# Mutating a nanobody against an AraC family regulator

The target is an AraC family transcriptional regulator from Balneola sp., possibly just one domain of it.

Target sequence: MHKIENAVDILGEHITRVTTVAEWAELMGYSSADYFSKKVKTHYGCSPKEIYIQQKIKKIKECLRTSPDDIYYCIARELGFANDTALYKFVNRHTGMCIGSLKRESEKGV

Starting nanobody, numbered sequentially along the chain: QVQLVESGGGLVQVGGSLRLSCVVSGSYLSDANMGWYRQAPGKRREMVADILALDLKLYAGSVKGRFTISRDNAKKTSYLQMNNVKPEDTGVYYCRLNYRGDYWGQGTQVTVSS

Predicted complex (target, then binder):
């Protein structure tokens, strides 16, 4: 069982295979997703879903940056989305951007 | 290559305030996670605060409500505003950039005195 303080980093390392909080809990070695969620909220002050969305968008931007413009279906599959439409909806819902705009933003340095 | 330099550490009285800054040199991406960690003598380095890719801010329970993390991407800087400091906040504070791996600063000492 991994220590709760490493949960965010471990999620980031495995974000391509983790699609639910329950899968994250299992990865961390917890048998109860509800108990895991409570530990996350107590330790980090945020819900696991909020954290998951952050790490998923980070990974989506990384994939968009390194991929040709016309392979979004492949990216969706790699990241556990049912199809490219599900990916587009996720991106729009959580960033307010379409996927093309997110790709352009992901290519900008700081 | 990416380098991180902390500043703003020093001596502060119990109940006082201090602002730490971390300037990043080199290129990184705006979706990088940026954070502050601290290490007291004889203890493990612990997370104090993190900012994630969409600006979600995470805080350790012991600092929640007292410390505020922020970043200014135009200045390549993260900040830790430390208010109402306590003796247990004493330690070396390190900034962290997580972007294609981990980058750490050398640390800045914060000492809370009564």
């Amino acid at each position: 069982m991994h220590k709760i303080e490493n949960a965010v980093d471990i999620l980031g390392e495995h974000i391509t295979r983790v699609t639910t909080v329950a899968e994250w809990a299992e990865l961390m070695g917890y048998s109860s997703a509800d108990y895991f969620s409570k530990k996350v909220k107590t330790h980090y002050g945020c819900s696991p879903k909020e954290i998951y969305i952050q790490q998923k968008i980070k990974k989506i931007k990384e994939c968009l940056r390194t991929s040709p413009d016309d392979i979004y279906y492949c990216i969706a599959r790699e990241l556990g989305f049912a199809n490219d439409t599900a990916l587009y909806k996720f991106v729009n819902r959580h960033t307010g951007m379409c996927i093309g705009s997110l790709k352009r933003e992901s290519e900008k340095g700081v | 290559q990416v380098q991180l330099v902390e500043s703003g550490g020093g001596l502060v009285q119990v109940g006082g305030s201090l602002r730490l800054s971390c300037v990043v040199s080199g290129s990184y991406l705006s979706d990088a996670n940026m954070g502050w960690y601290r290490q007291a003598p004889g203890k493990r380095r612990e997370m104090v605060a993190d900012i994630l890719a969409l600006d979600l801010k995470l805080y350790a329970g012991s600092v929640k409500g007292r410390f505020t993390i922020s970043r200014d991407n135009a200045k390549k800087t993260s900040y830790l505003q430390m208010n109402n400091v306590k003796p247990e906040d004493t330690g070396v504070y390190y900034c962290r950039l997580n972007y294609r791996g981990d980058y750490w600063g050398q640390g800045t000492q914060v000492t809370v005195s009564s």

All structures and binding outcomes here come from computer prediction, not from measurement.

## 1. L54W

The first candidate carries L54W in CDR2, and predicted affinity decreases sharply. The leucine rests against target Q54 and I57 while its backbone hydrogen-bonds to Q54. With tryptophan, no reliable binding arrangement emerges, perhaps because the large ring does not fit. The starting nanobody remains the working design.

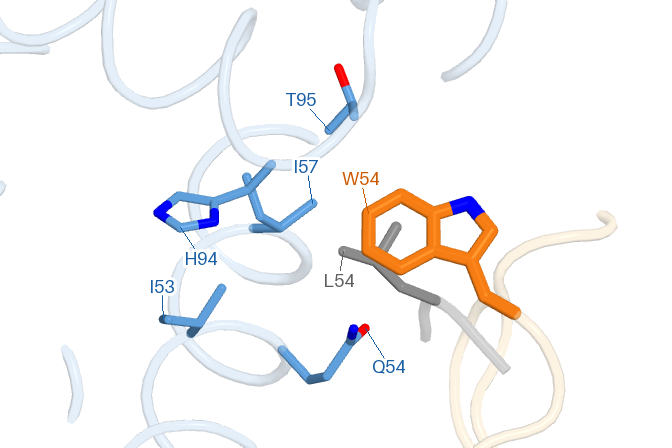
L54W near target I53, Q54, I57, H94 and T95, with the old side chain gray, the new one orange and target residues blue. Here and below, any dashes link polar atoms that lie close in one sampled model; some don't hold up in repeat predictions, and the text doesn't count them.

## 2. L52N

L52N, also in CDR2, brings a large decrease in predicted affinity. The leucine lies against target V8 and Q54, and the asparagine version cannot be placed with confidence. The side chains are similar in size, so the likely problem is a polar amide where a nonpolar surface is needed. L52 stays.

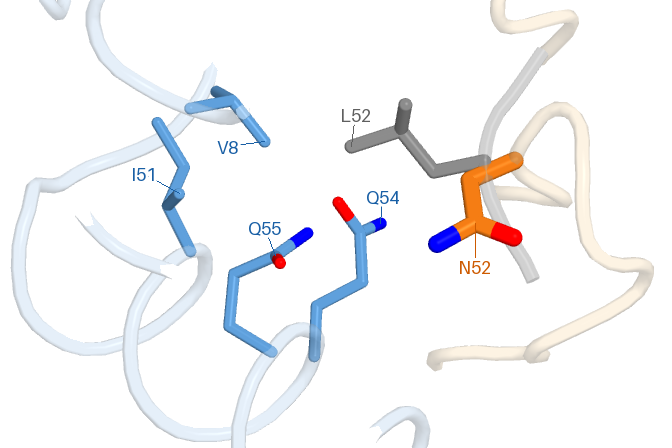
L52N beside target V8, I51, Q54 and Q55.

## 3. L56F

With L56F in CDR2, predicted affinity decreases steeply. The leucine nestles among target C46, E50, I51 and Q54; phenylalanine keeps these contacts except for I51. Binder K64 gains a hydrogen bond to the backbone of target G45, but binder A53 loses its backbone bond to Q54. The flat ring may sit poorly enough to shift the loop, and the mutation is dropped.

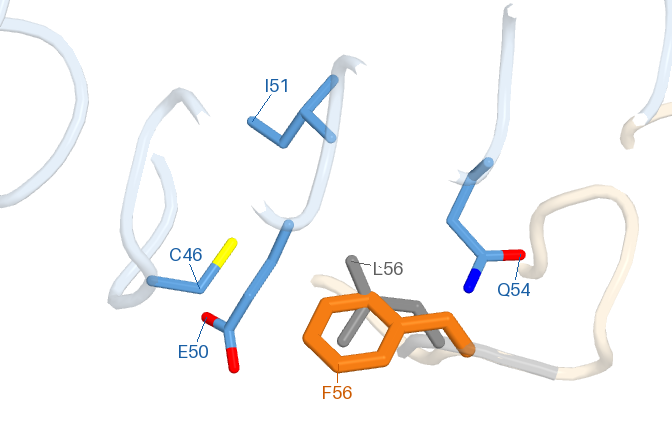
L56F among target C46, E50, I51 and Q54.

## 4. A32D

A32D in CDR1 leaves predicted affinity essentially unchanged. The alanine only grazes target K58, whereas aspartate forms a salt bridge with it. Burying a charge means giving up water, a cost that may cancel the new attraction. The working design keeps A32.

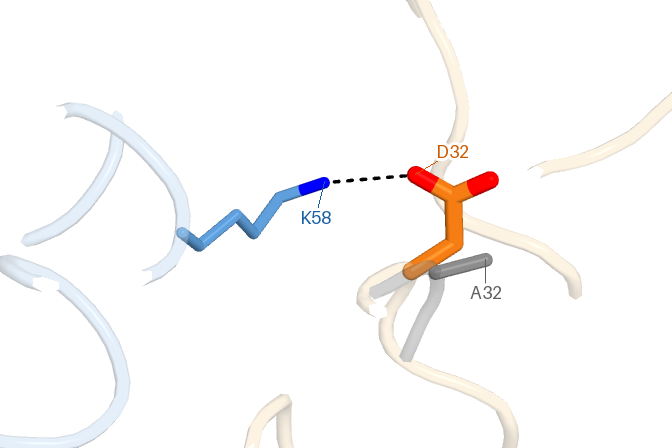
A32D next to target K58.

## 5. Y28E

Predicted affinity decreases with Y28E in CDR1. The tyrosine leans on target V110 and shares a backbone hydrogen bond with it. Glutamate touches G109 and V110 but lacks that bond.

Elsewhere, binder D31, Y99 and R100 gain polar contacts with target K61, R65 and E62, respectively. Meanwhile, binder L29 leaves R65, and binder A53 and K76 lose hydrogen bonds to Q54 and V110. The trade appears unfavorable, and Y28 stays.

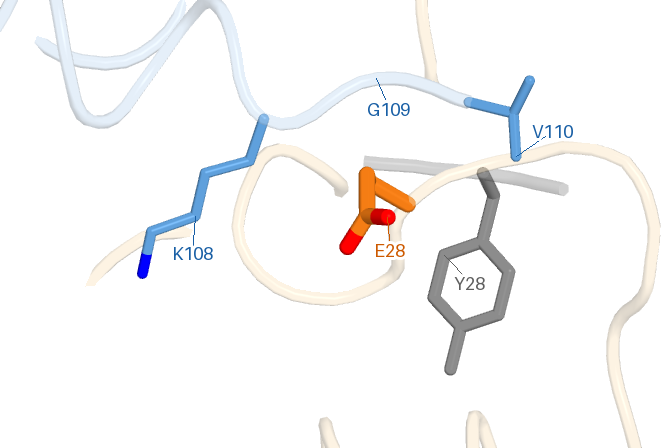
Y28E near target K108, G109 and V110.

## 6. K57V

The next candidate, K57V in CDR2, decreases predicted affinity. Lysine and valine each make only glancing contact with target C46, so the contacts do not explain the result. The lysine is retained.

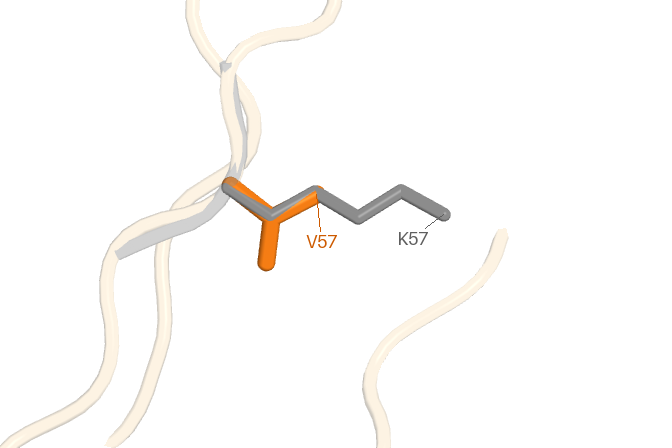
K57V, with no target residue close enough to be drawn.

## 7. L58V

For L58V in CDR2, predicted affinity decreases. The leucine covers a hydrophobic patch formed by target Y44, C46 and I51, while valine reaches only Y44. The shorter side chain probably leaves too much of the patch uncovered, and it is not adopted.

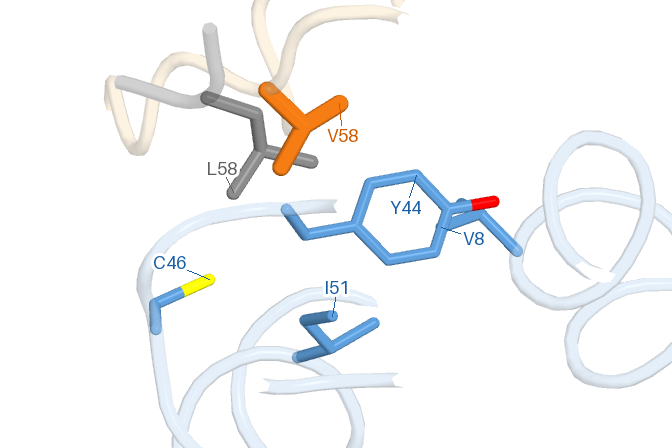
L58V with target V8, Y44, C46 and I51.

## 8. L54F

L54F produces a large decrease in predicted affinity. Where leucine fits against target Q54 and I57, phenylalanine gives no dependable model of the complex. Together with the tryptophan result, this suggests that being hydrophobic is not enough and that aromatic rings are the wrong shape here. L54 stays.

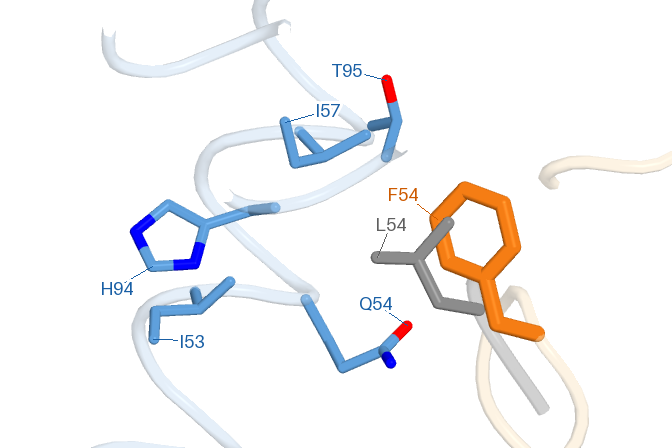
L54F near target I53, Q54, I57, H94 and T95.

## 9. L58W

When the candidate carries L58W, predicted affinity decreases sharply. Leucine's fit against target Y44, C46 and I51 gives way to a complex too uncertain to interpret. Valine seems too small for this patch and tryptophan may be too large, so the working design keeps leucine.

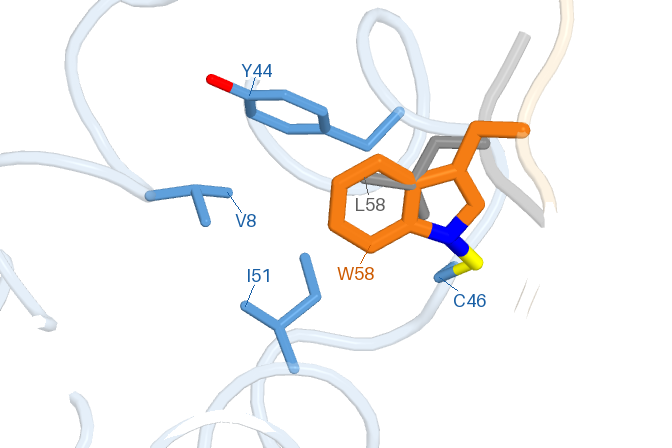
L58W with target V8, Y44, C46 and I51.

## 10. L56I

L56I decreases predicted affinity by a wide margin. The leucine contacts target C46, E50, I51 and Q54, but its isomer yields no trustworthy placement. Isoleucine branches closer to the backbone, so this result, like that for phenylalanine, points to a site that is selective about shape. The mutation is discarded.

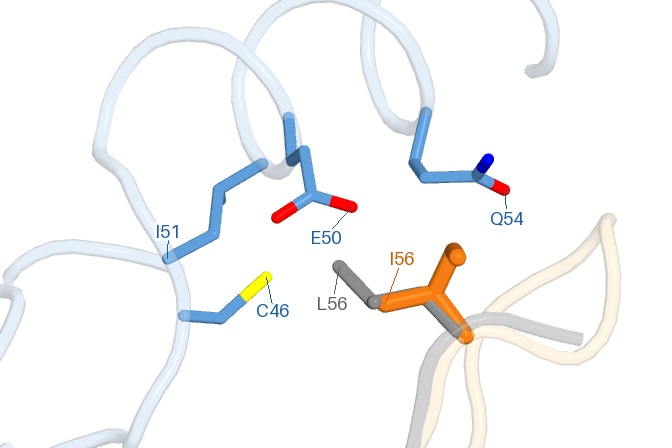
L56I among target C46, E50, I51 and Q54.

## 11. D31E

With D31E in CDR1, predicted affinity increases. The aspartate touches target K61 and forms a salt bridge with R65. Glutamate bridges to both K61 and R65 and also lies against K58, while binder S30 gains a hydrogen bond to K61. The extra methylene group probably lets the same negative charge reach further into this positive cluster. D31E joins the working design.

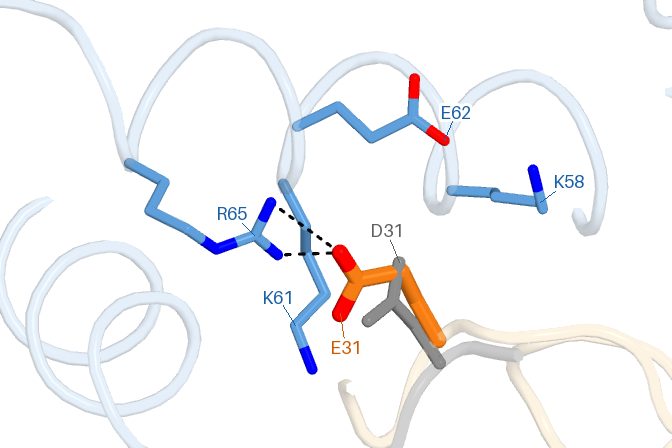
D31E facing target K58, K61, E62 and R65.

## 12. L29I

Adding L29I in CDR1 increases predicted affinity again. Both side chains rest on target R65, so the visible differences lie elsewhere. In CDR3, binder Y99 gains a backbone hydrogen bond to target K58, and binder R100 forms a salt bridge with target E62. The bond from S30 to K61 disappears.

Isoleucine may subtly reposition the loops, though the local contact does not show how. The working design now carries L29I and D31E.

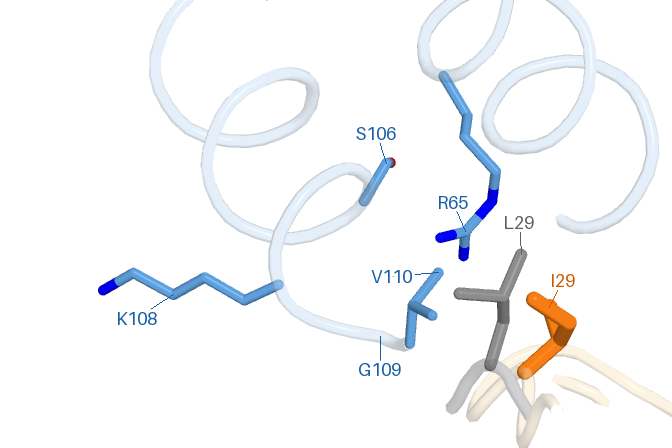
L29I near target R65, S106, K108, G109 and V110.

## 13. E31D

E31D restores the original aspartate alongside I29, and predicted affinity decreases. The shorter side chain keeps the salt bridge to target K61 but loses the one to R65 and the contact with K58. Binder S30 gains a backbone hydrogen bond with target G109, while binder I29, L52 and A53 lose contacts with R65, V8 and Q54, respectively. Glutamate's reach seems to matter with either residue at position 29, so E31 stays.

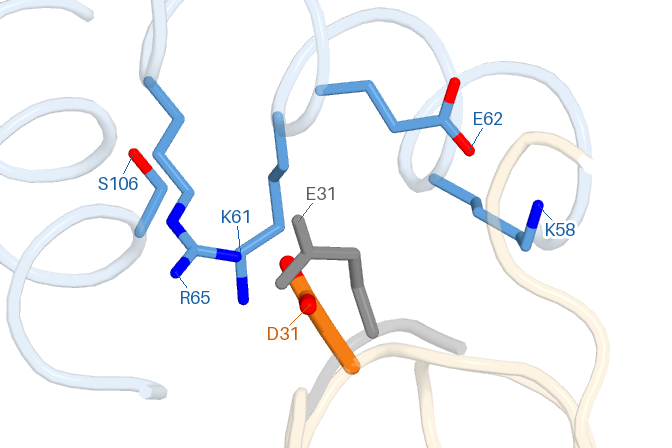
E31D facing target K58, K61, E62, R65 and S106.

## 14. R96W

Predicted affinity decreases greatly with R96W in CDR3. The arginine forms a salt bridge with target D9, and the tryptophan variant has no credible bound arrangement. A bulky neutral ring cannot replace that charge pairing, although the loss could reflect its size as well as the missing charge. R96 is kept.

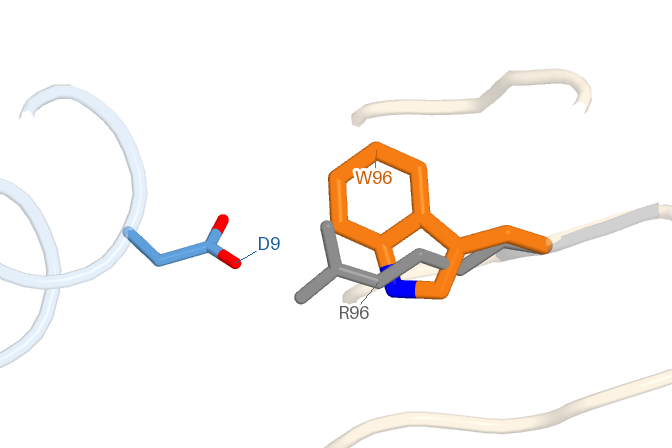
R96W near target D9, with the variant overlaid on the earlier design's pose.

## 15. Y59R

Y59R in CDR2 increases predicted affinity. The tyrosine only brushes target H43 and Y44; with arginine, the backbone at this position hydrogen-bonds to the backbone of Y44. Binder L58 regains contact with target C46, while binder L52 loses contact with V8.

Because the new bond involves only backbone atoms, arginine may help by letting the strand settle closer rather than through its charge. Y59R joins L29I and D31E in the working design.

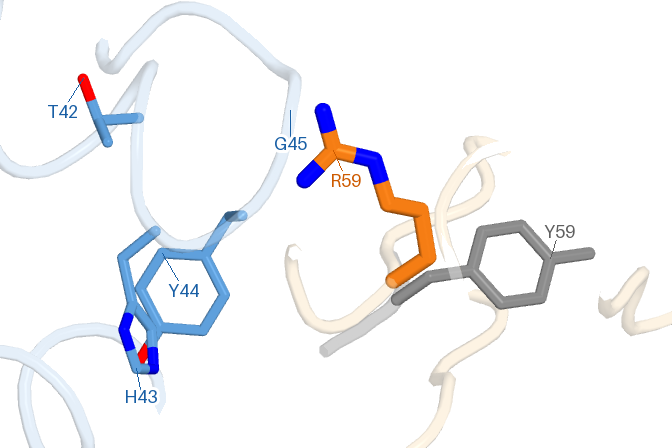
Y59R beside target T42, H43, Y44 and G45.

## 16. L52N

Tried on the updated working design, L52N causes a large decrease in predicted affinity. The leucine now rests only on target Q54, yet asparagine again leaves the complex unresolved. Its importance apparently goes beyond touching V8, and it may also help support the CDR2 loop. L52 stays.

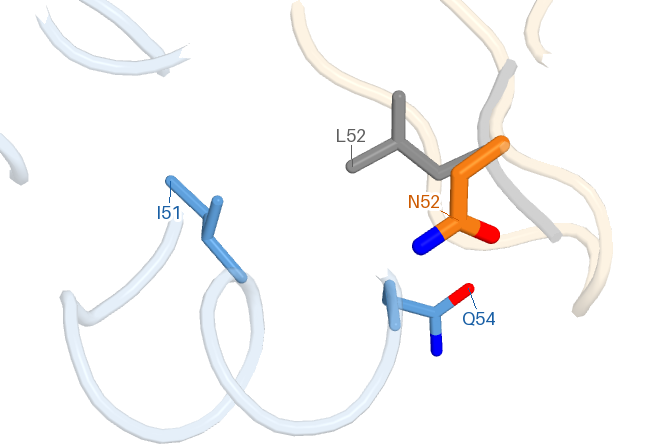
L52N near target I51 and Q54, with the variant overlaid on the earlier design's pose.

## 17. L54T

The L54T candidate shows a steep decrease in predicted affinity. Leucine here contacts target Q54, I57 and T95. Threonine still touches Q54 and I57 and hydrogen-bonds to Q54, but no longer reaches T95.

Binder Y28 gains contacts with target R65 and G109. However, binder E31 leaves K58, binder A53 loses its bond to Q54, and binder R100 loses its salt bridge with E62. A small polar side chain seems to suit this site no better than the aromatic rings do, so leucine remains.

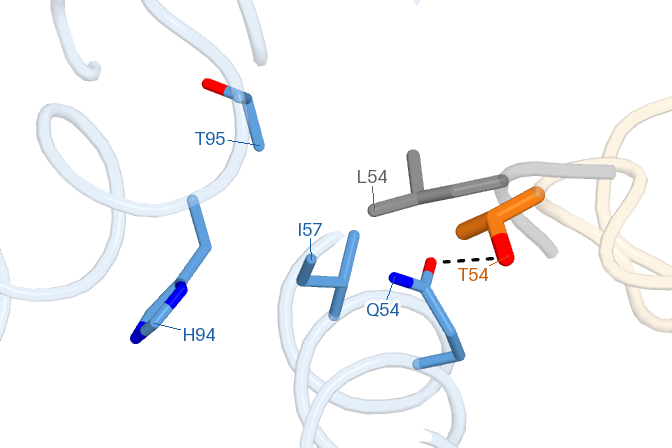
L54T with target Q54, I57, H94 and T95.

## 18. Y28F

With Y28F, predicted affinity holds about steady. In the current working design, the tyrosine only skims target G109 and V110, and phenylalanine does the same. The hydroxyl group appears to contribute little, and the mutation is not carried forward.

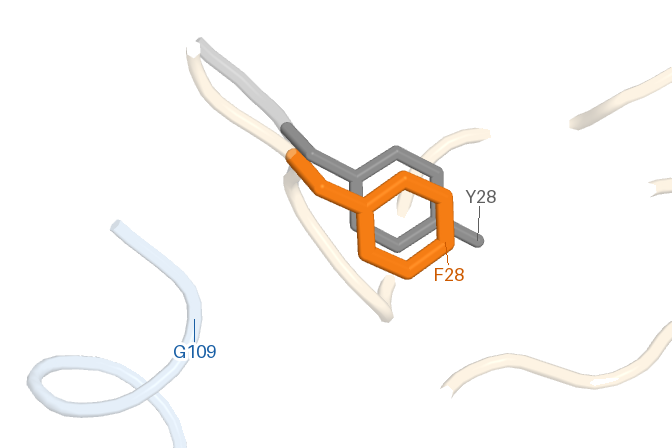
Y28F near target G109.

## The final design

The best design overall combines L29I, D31E and Y59R. Its predicted affinity is far higher than that of the starting nanobody, and its interface is modelled with confidence.

Final sequence: QVQLVESGGGLVQVGGSLRLSCVVSGSYISEANMGWYRQAPGKRREMVADILALDLKLRAGSVKGRFTISRDNAKKTSYLQMNNVKPEDTGVYYCRLNYRGDYWGQGTQVTVSS

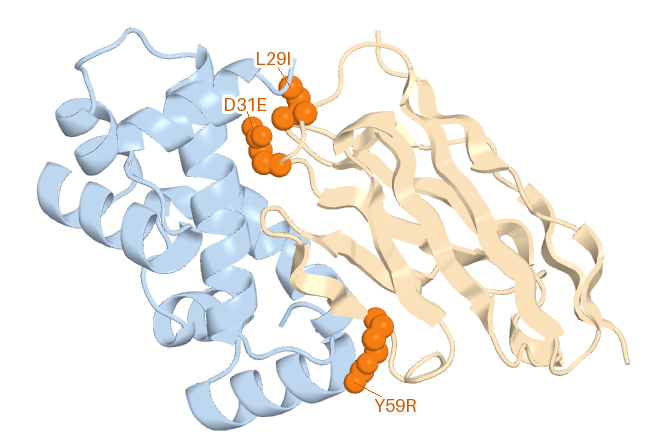
The final complex, with the target pale blue, the binder pale orange and side chains that differ from the start shown as orange spheres.

## What this target wants from a binder

The predictions favor leucine at binder positions 52, 54, 56 and 58. This CDR2 surface wraps around target Q54 and covers Y44, C46, I51 and I57, with backbone hydrogen bonds from binder A53 and L54 to Q54. Every replacement tried at these leucines lowers predicted affinity, whether aromatic, polar or branched near the backbone. Nearby, lysine is preferred to valine at 57, and arginine at 59 comes with a backbone bond to target Y44.

Around that core, the predictions favor complementary charges with enough reach. Glutamate at binder position 31 spans target K61 and R65, binder R96 pairs with D9, and binder R100 pairs with E62. Isoleucine is preferred to leucine at 29, while position 28 accepts tyrosine or phenylalanine.

The changes to avoid are reshaping the CDR2 leucines, shortening E31, replacing R96 with tryptophan and putting glutamate at 28. An added salt bridge does not by itself guarantee higher predicted affinity, as A32D shows.